# Tuning a nanobody against Immunity protein 30

The target, Immunity protein 30: MFNRRHIMKKNLKEAVESKNEHRLMQCLDYRRSDSFDNDCYEYIEKALVGTWHSRHEDLVDTIYLERLTDDRFVDPILNIALDQEQFRWYDDELEATLRKCVHALKTINTEKSNQALRKLENLNNDNVKYALEMWEVK

The starting nanobody, numbered sequentially along its chain: QVQLQESGGGLVQAGGSLRLSCTTSGFVDSIGLVSWFRQAPGEEREFVGRISRGSGYTRYADSVKGRFTISRDNAKNTFYLQMNSLKTEDTAVYYCAARDDDSKNTYWGQGTQVTVSS

Here is the predicted structure of the unmutated complex.
Amino acid sequence: MFNRRHIMKKNLKEAVESKNEHRLMQCLDYRRSDSFDNDCYEYIEKALVGTWHSRHEDLVDTIYLERLTDDRFVDPILNIALDQEQFRWYDDELEATLRKCVHALKTINTEKSNQALRKLENLNNDNVKYALEMWEVK
Amino acid sequence: QVQLQESGGGLVQAGGSLRLSCTTSGFVDSIGLVSWFRQAPGEEREFVGRISRGSGYTRYADSVKGRFTISRDNAKNTFYLQMNSLKTEDTAVYYCAARDDDSKNTYWGQGTQVTVSS
Repeated sequence: MFNRRHIMKKNLKEAVESKNEHRLMQCLDYRRSDSFDNDCYEYIEKALVGTWHSRHEDLVDTIYLERLTDDRFVDPILNIALDQEQFRWYDDELEATLRKCVHALKTINTEKSNQALRKLENLNNDNVKYALEMWEVK
Repeated sequence: QVQLQESGGGLVQAGGSLRLSCTTSGFVDSIGLVSWFRQAPGEEREFVGRISRGSGYTRYADSVKGRFTISRDNAKNTFYLQMNSLKTEDTAVYYCAARDDDSKNTYWGQGTQVTVSS
């Protein structure tokens, strides 16, 4: 029985090192059966800061949905949220990528991620406020 | 599968104008926006502006506001970048990119060189 997690890391590493957006997209396909583990985090971080692709929405959504709770992701996520022109130029008025950045930072839930969230709150952006409200206890 | 081809690049003196074209072909029905980027040697790719294919709504980088205008001709599946008051720092390879609303794929053109001389 082959090790699917080893194959996942190898494929992600190769996509990132070759800067191949199509291969990166395949690694991020939500239909896969396994989650990324800690061995993949180096390459997820490199993809988050990479400017050679346009999959930053999928990356931050993956961190949120798979609960990849590591502080190495905080600064890259904050940069995606703050730099619409470089990382989320395709966001419309609903700013889906920005909202997913908030969700990813809430999921990480560390002192560093909470400091990043306070910086986003200071933007006075309605989409940030809306995303934060989804985490409030009623 | 969307193909993009840029044209209209060239050499121009500072203060001059150029108009770039981006012709889209293939399965274009789900393309929701087209964007222009530029990349100078040794620099990272820089956003220039975008236009929503349906609404025609535009947005520009601060560095080009008031000088560059994006427009479209939906009948020709062609998008334009009108560049006025060109500066030497506008020298770069210019790329158009199309975003597919369904797949979230981005398709890139091959680029066209713009060189602004003093």

Every structure and outcome here is a computational prediction, not a laboratory measurement.

## 1. R99Y

Against the starting design, the first baseline, R99Y was predicted to bind far worse. The CDR3 arginine had hydrogen-bonded to the backbone and side chain of target S54 while lying against target W89 and Y90. With tyrosine, the nanobody could not be placed reliably. A rigid ring probably could not copy arginine's combination of flexible stem and hydrogen-bonding tip.

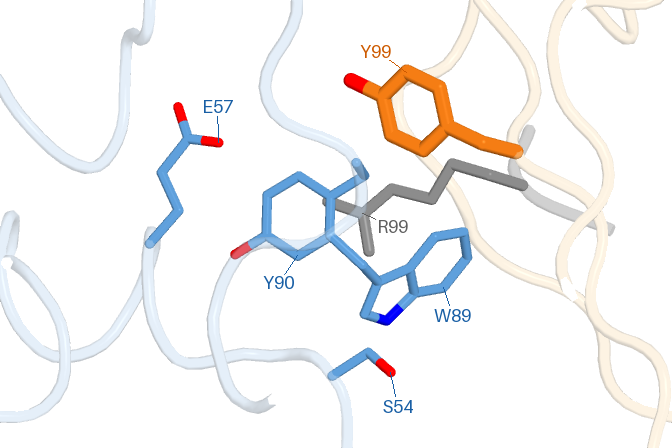
R99Y, with the old side chain in gray, the new one in orange, and target S54, E57, W89 and Y90 in blue. Here and below, any dashes link polar atoms that lie close in one sampled model; the text goes by what most predictions agree on, which may be fewer bonds.

## 2. L33W

Once L33W was in the sequence, predicted affinity fell far below the baseline. This CDR1 leucine had rested against target W89 and Y90, and the variant had no dependable binding mode. Tryptophan is also hydrophobic, but it may have been too large to fit beside those rings.

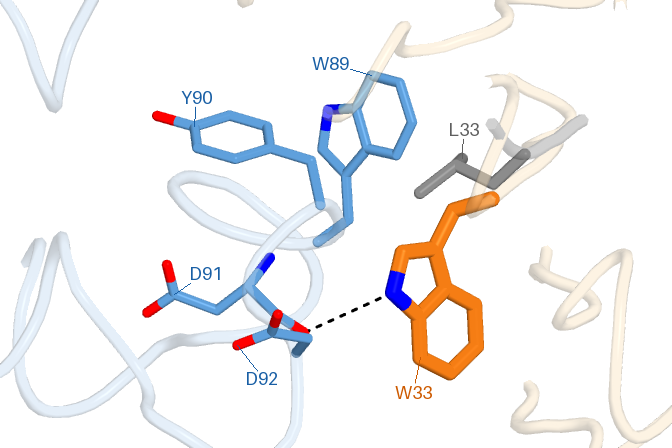
L33W beside target W89, Y90, D91 and D92.

## 3. D100L/D101E/K104L

The sequence containing D100L/D101E/K104L was modeled as binding much more loosely than the baseline. In CDR3, D100 and D101 had lacked steady target contacts, while the backbone of K104 had hydrogen-bonded to target R55. Swapping two charges for leucines may have disturbed the loop, but the new complex was uncertain and no single replacement could be blamed.

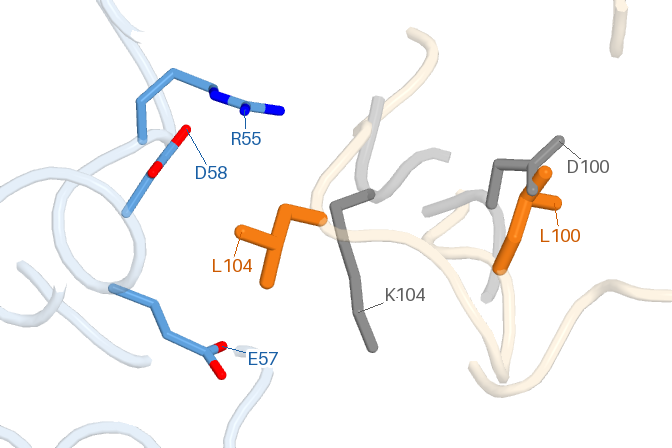
K104L and D100L with target R55, E57 and D58.

## 4. R99Q

The computed binding outcome for R99Q, relative to the baseline, was a large loss. No trustworthy arrangement emerged. Glutamine can donate hydrogen bonds, but it is neutral and shorter than arginine. Together with the tyrosine result, this suggested that spanning target S54, W89 and Y90 took arginine's reach, its charge, or both.

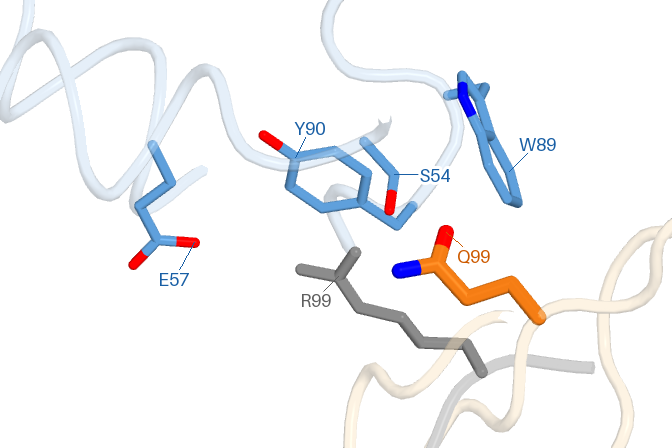
R99Q near target S54, E57, W89 and Y90.

## 5. Y57G

When Y57G was modeled, the complex was stabilized, and this variant became the baseline. The CDR2 tyrosine had made no steady target contact, and glycine only grazed target E93.

Elsewhere, binder L33 traded target W89 for D92, and binder A97 gained contact with that tryptophan. Binder R99 lost its hydrogen bond to the backbone of target S54, and binder T106 lost its bond to the same serine. These exchanges did not clearly explain the gain, though removing a bulky ring may have let CDR2 settle more comfortably.

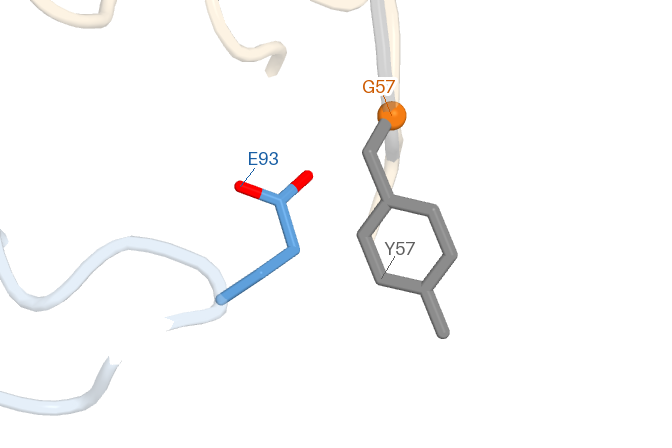
Y57G near target E93, with the old binder laid onto the new pose.

## 6. S103G/K104L/N105T

With S103G/K104L/N105T, the verdict was much weaker predicted binding. In the baseline's CDR3, S103 had brushed target R55, N105 had brushed target M25 and R55, and K104 had paired its backbone hydrogen bond with a salt bridge to target E57. The variant's placement was unresolved. Leucine cannot form that bridge, a plausible cost, although the other replacements could also have contributed.

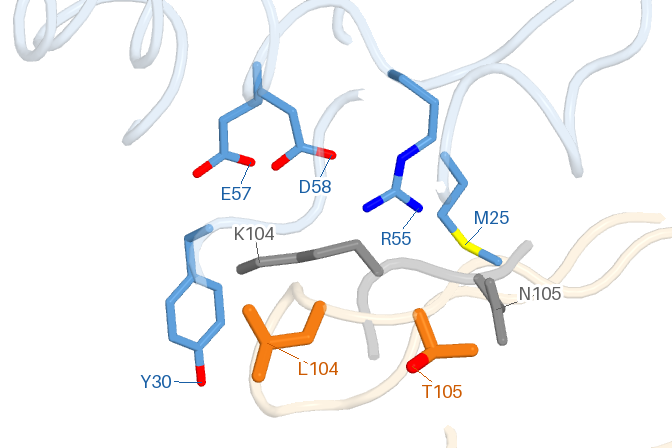
K104L and N105T with target M25, Y30, R55, E57 and D58.

## 7. R50S/K104R/T106S

Compared with the baseline, R50S/K104R/T106S was predicted to bind better, and all three replacements were carried forward. In CDR3, R104 kept the backbone hydrogen bond to target R55, lay against target E57, and formed salt bridges with target E57, D58 and D61. Lysine had bridged only to E57, so arginine's broad charged group appeared to suit this acidic helix.

In CDR2, S50 gave up arginine's hydrogen bond to the backbone of target D91, while S52 gained one to target E93. Binder S106 only skimmed target S54 and W89, where threonine had sat against the tryptophan. The gain belonged to the set as a whole.

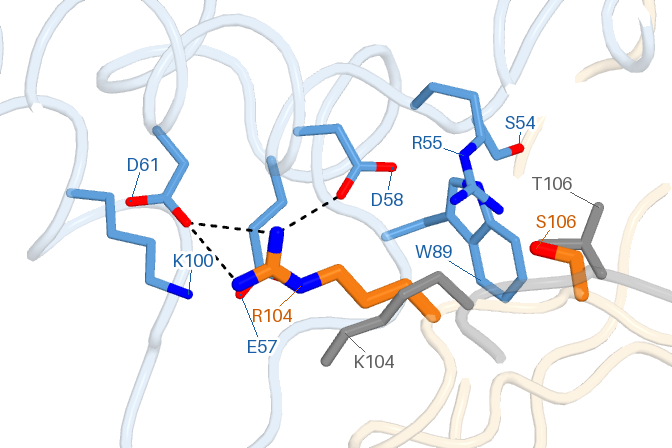
K104R and T106S with target S54, R55, E57, D58, D61 and W89.

## 8. L33Y/S106T

With L33Y/S106T in place, expected affinity was far lower than the baseline's. Binder L33 had been touching target D91 and D92, whereas tyrosine leaned on target W89 and Y90. Binder T106 contacted target W89 and hydrogen-bonded to target S54.

Further hydrogen bonds joined binder N105 to target R55 and the backbone of binder R45 to target Q86. However, binder S52 and S55 lost their bonds to target E93, binder R59 left target Q84, and binder D62 approached the like-charged target E85. The new contacts apparently did not make up for loosening CDR2.

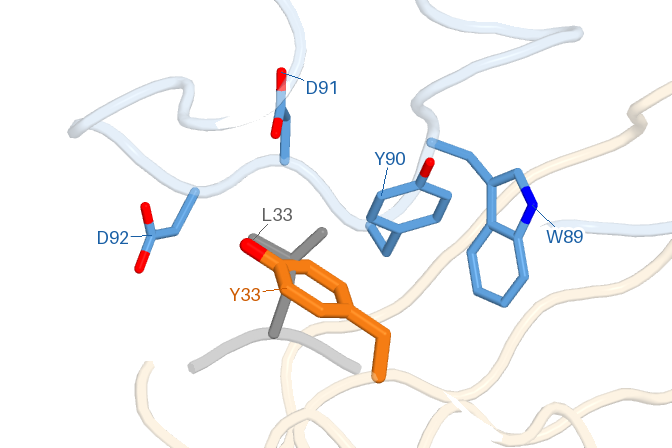
L33Y beside target W89, Y90, D91 and D92.

## 9. S55K/R59Y

The sequence carrying S55K/R59Y was predicted to hold the target far more loosely than the baseline. In CDR2, S55 had hydrogen-bonded to target E93, and R59 had rested against target Q84. A lysine near a glutamate looks attractive, but no reliable complex emerged to show whether they paired or which replacement did the harm.

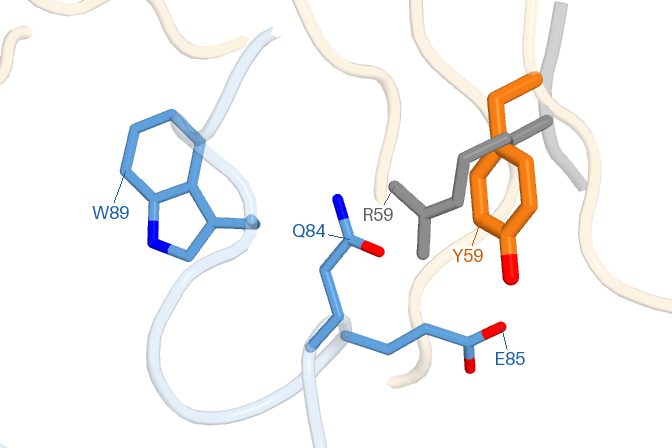
R59Y with target Q84, E85 and W89.

## 10. S50R/S52V

For S50R/S52V, the computed binding outcome was a gain, making this the new baseline. In CDR2, V52 exchanged serine's hydrogen bond to target E93 for packing against target D92 and E93. The restored R50 made only glancing contacts with target Q84, W89 and D91 through E93.

Binder N105 also gained a hydrogen bond to target R55, and binder D101 no longer sat near the like-charged target D92. Closer packing and less repulsion may both have helped, but neither replacement was tested alone.

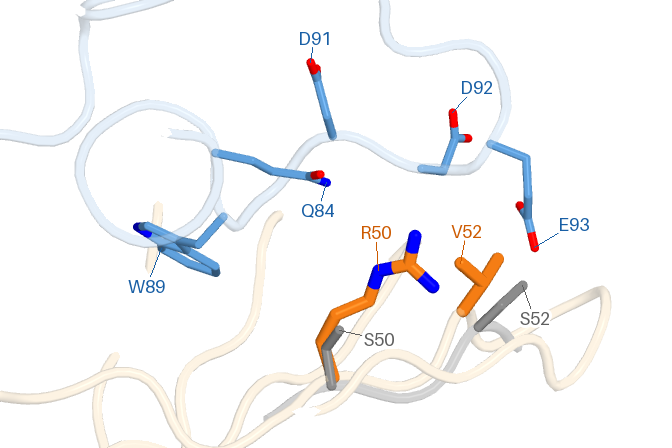
S52V and S50R with target Q84, W89, D91, D92 and E93.

## 11. R50N/R99H/N105D

When R50N/R99H/N105D was modeled, the complex was strongly destabilized relative to the baseline. Binder R99 had linked target S54, W89 and Y90 and formed a salt bridge with target E57. Now the nanobody shifted, leaving its H99 against target L94 and its N50 just within reach of that leucine.

Binder D105 lost asparagine's bond to target R55, and binder V52 and S55 lost their contacts on the target's acidic loop. Removing two arginines and adding an aspartate probably suited this negative surface poorly.

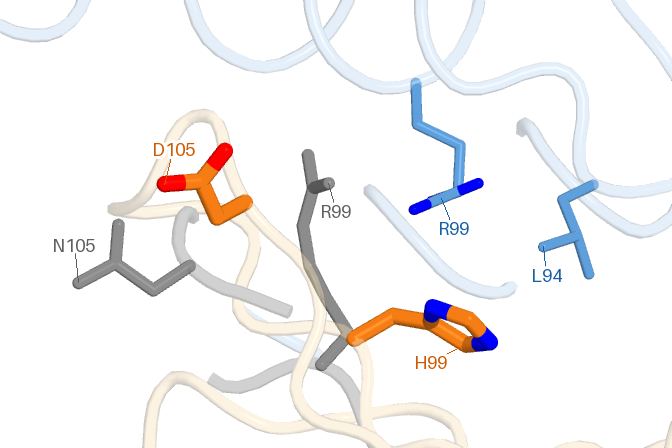
Binder replacements R99H and N105D with target L94 and the target's own R99, the old binder laid onto the new pose.

## 12. R59T

The story with R59T was weaker predicted binding than the baseline's. The CDR2 arginine had lain against target Q84, while threonine found no steady partner, and binder V52 lost contact with target D92. Threonine was probably too short to support this part of the interface.

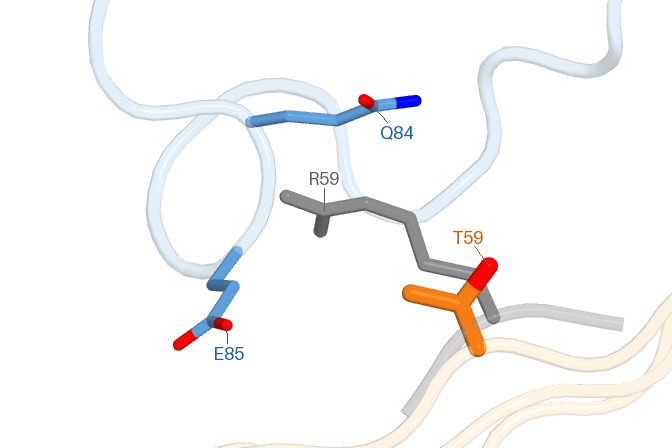
R59T near target Q84 and E85.

## 13. S35F/S106H

Set against the baseline, S35F/S106H was predicted to bind far worse. Both serines, S35 in CDR1 and S106 in CDR3, had nestled against target W89. The variant's position was uncertain, but one or both new rings may have filled the space that the tryptophan needed.

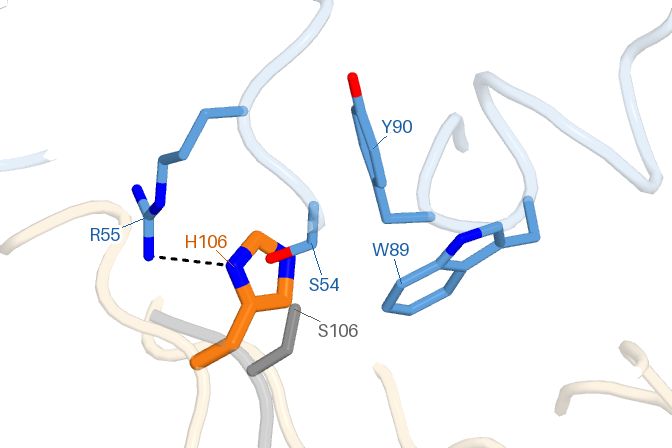
S106H with target S54, R55, W89 and Y90.

## 14. V52I

Once V52I was introduced, expected affinity dropped below the baseline. Isoleucine at this CDR2 position met target D92 and E93 just as valine had, so the contacts did not explain the loss. The extra carbon may simply have fitted less well.

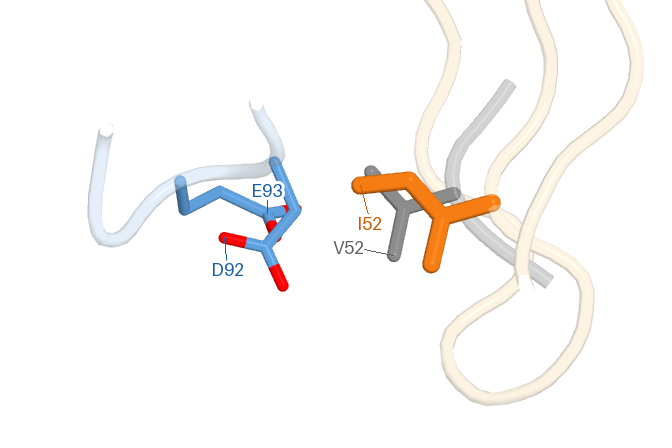
V52I beside target D92 and E93.

## 15. R104K

The sequence containing R104K was computed to bind more loosely than the baseline. Lysine preserved the backbone hydrogen bond to target R55, but lost the packing against target E57 and the salt bridges to target E57 and D58. This reversal isolated arginine's contribution in CDR3. Because the charge was unchanged, its advantage probably came from the flat guanidinium group, which can engage neighboring carboxylates together.

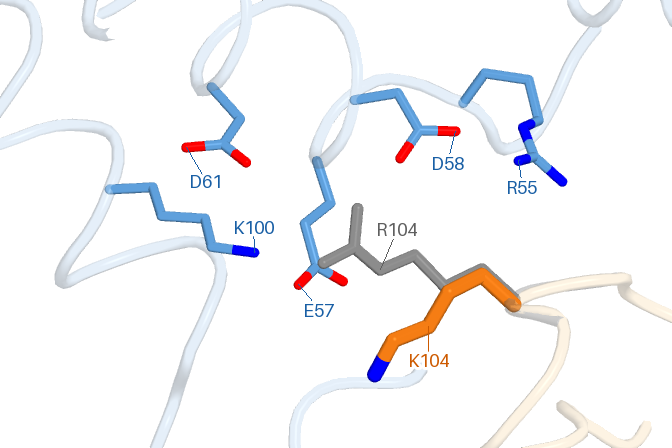
R104K with target R55, E57, D58, D61 and K100.

## 16. S35R/S106R

The predicted outcome for S35R/S106R was a large loss of binding relative to the baseline. Long, charged side chains replaced the two serines beside target W89, and no convincing complex resulted. Rings and arginines had now both fared badly at this pair of positions, pointing to bulk as the likely problem.

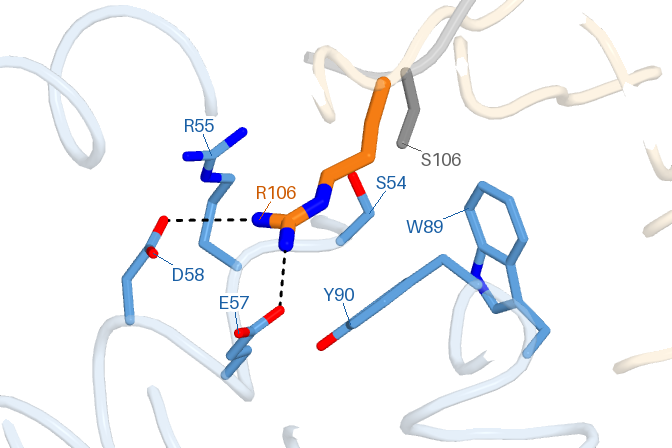
S106R with target S54, R55, E57, D58, W89 and Y90.

## 17. L33R/R59Q/R104D

Modeling L33R/R59Q/R104D gave a complex far less stable than the baseline. Binder L33 had touched target Y90, binder R59 had touched target Q84, and binder R104 had bridged to target E57 and D58. The new geometry was too uncertain to read. Aspartate would be expected to repel those acids, though the other replacements may have cost packing too.

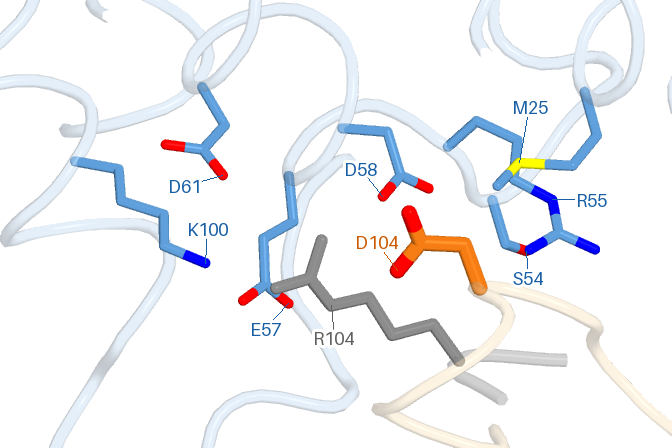
R104D near target R55, E57, D58, D61 and K100, with the variant laid onto the earlier design's pose.

## What this target wants from a binder

The best design overall was variant 10, predicted to bind far better than the start. It carried S52V/Y57G/K104R/T106S, with position 50 back at its original arginine.

Its sequence: QVQLQESGGGLVQAGGSLRLSCTTSGFVDSIGLVSWFRQAPGEEREFVGRIVRGSGGTRYADSVKGRFTISRDNAKNTFYLQMNSLKTEDTAVYYCAARDDDSRNSYWGQGTQVTVSS

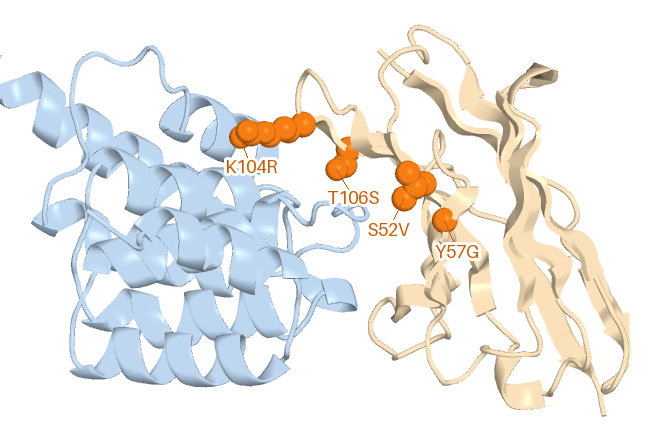
The final complex, with the target in pale blue, the binder in pale orange, and side chains that differ from the start as orange spheres.

The predictions favored a close fit around target W89, supplied by binder framework residues F37 and F47 and the small S35, A97 and S106. Beside target Y90, they favored leucine at binder position 33.

They also favored two CDR3 arginines: R99 to span target S54, E57, W89 and Y90, and R104 to engage target E57 and D58 despite the nearby positive target K100. Binder N105 added a hydrogen bond to target R55.

In CDR2, the preferred pattern was compact V52 against target D92 and E93, S55 hydrogen-bonded to target E93, glycine at 57, and a long R59 reaching target Q84. The predictions argued against added bulk at binder positions 33 and 52, against enlarging 35 and 106 together, and against giving up the arginines at 59, 99 or 104.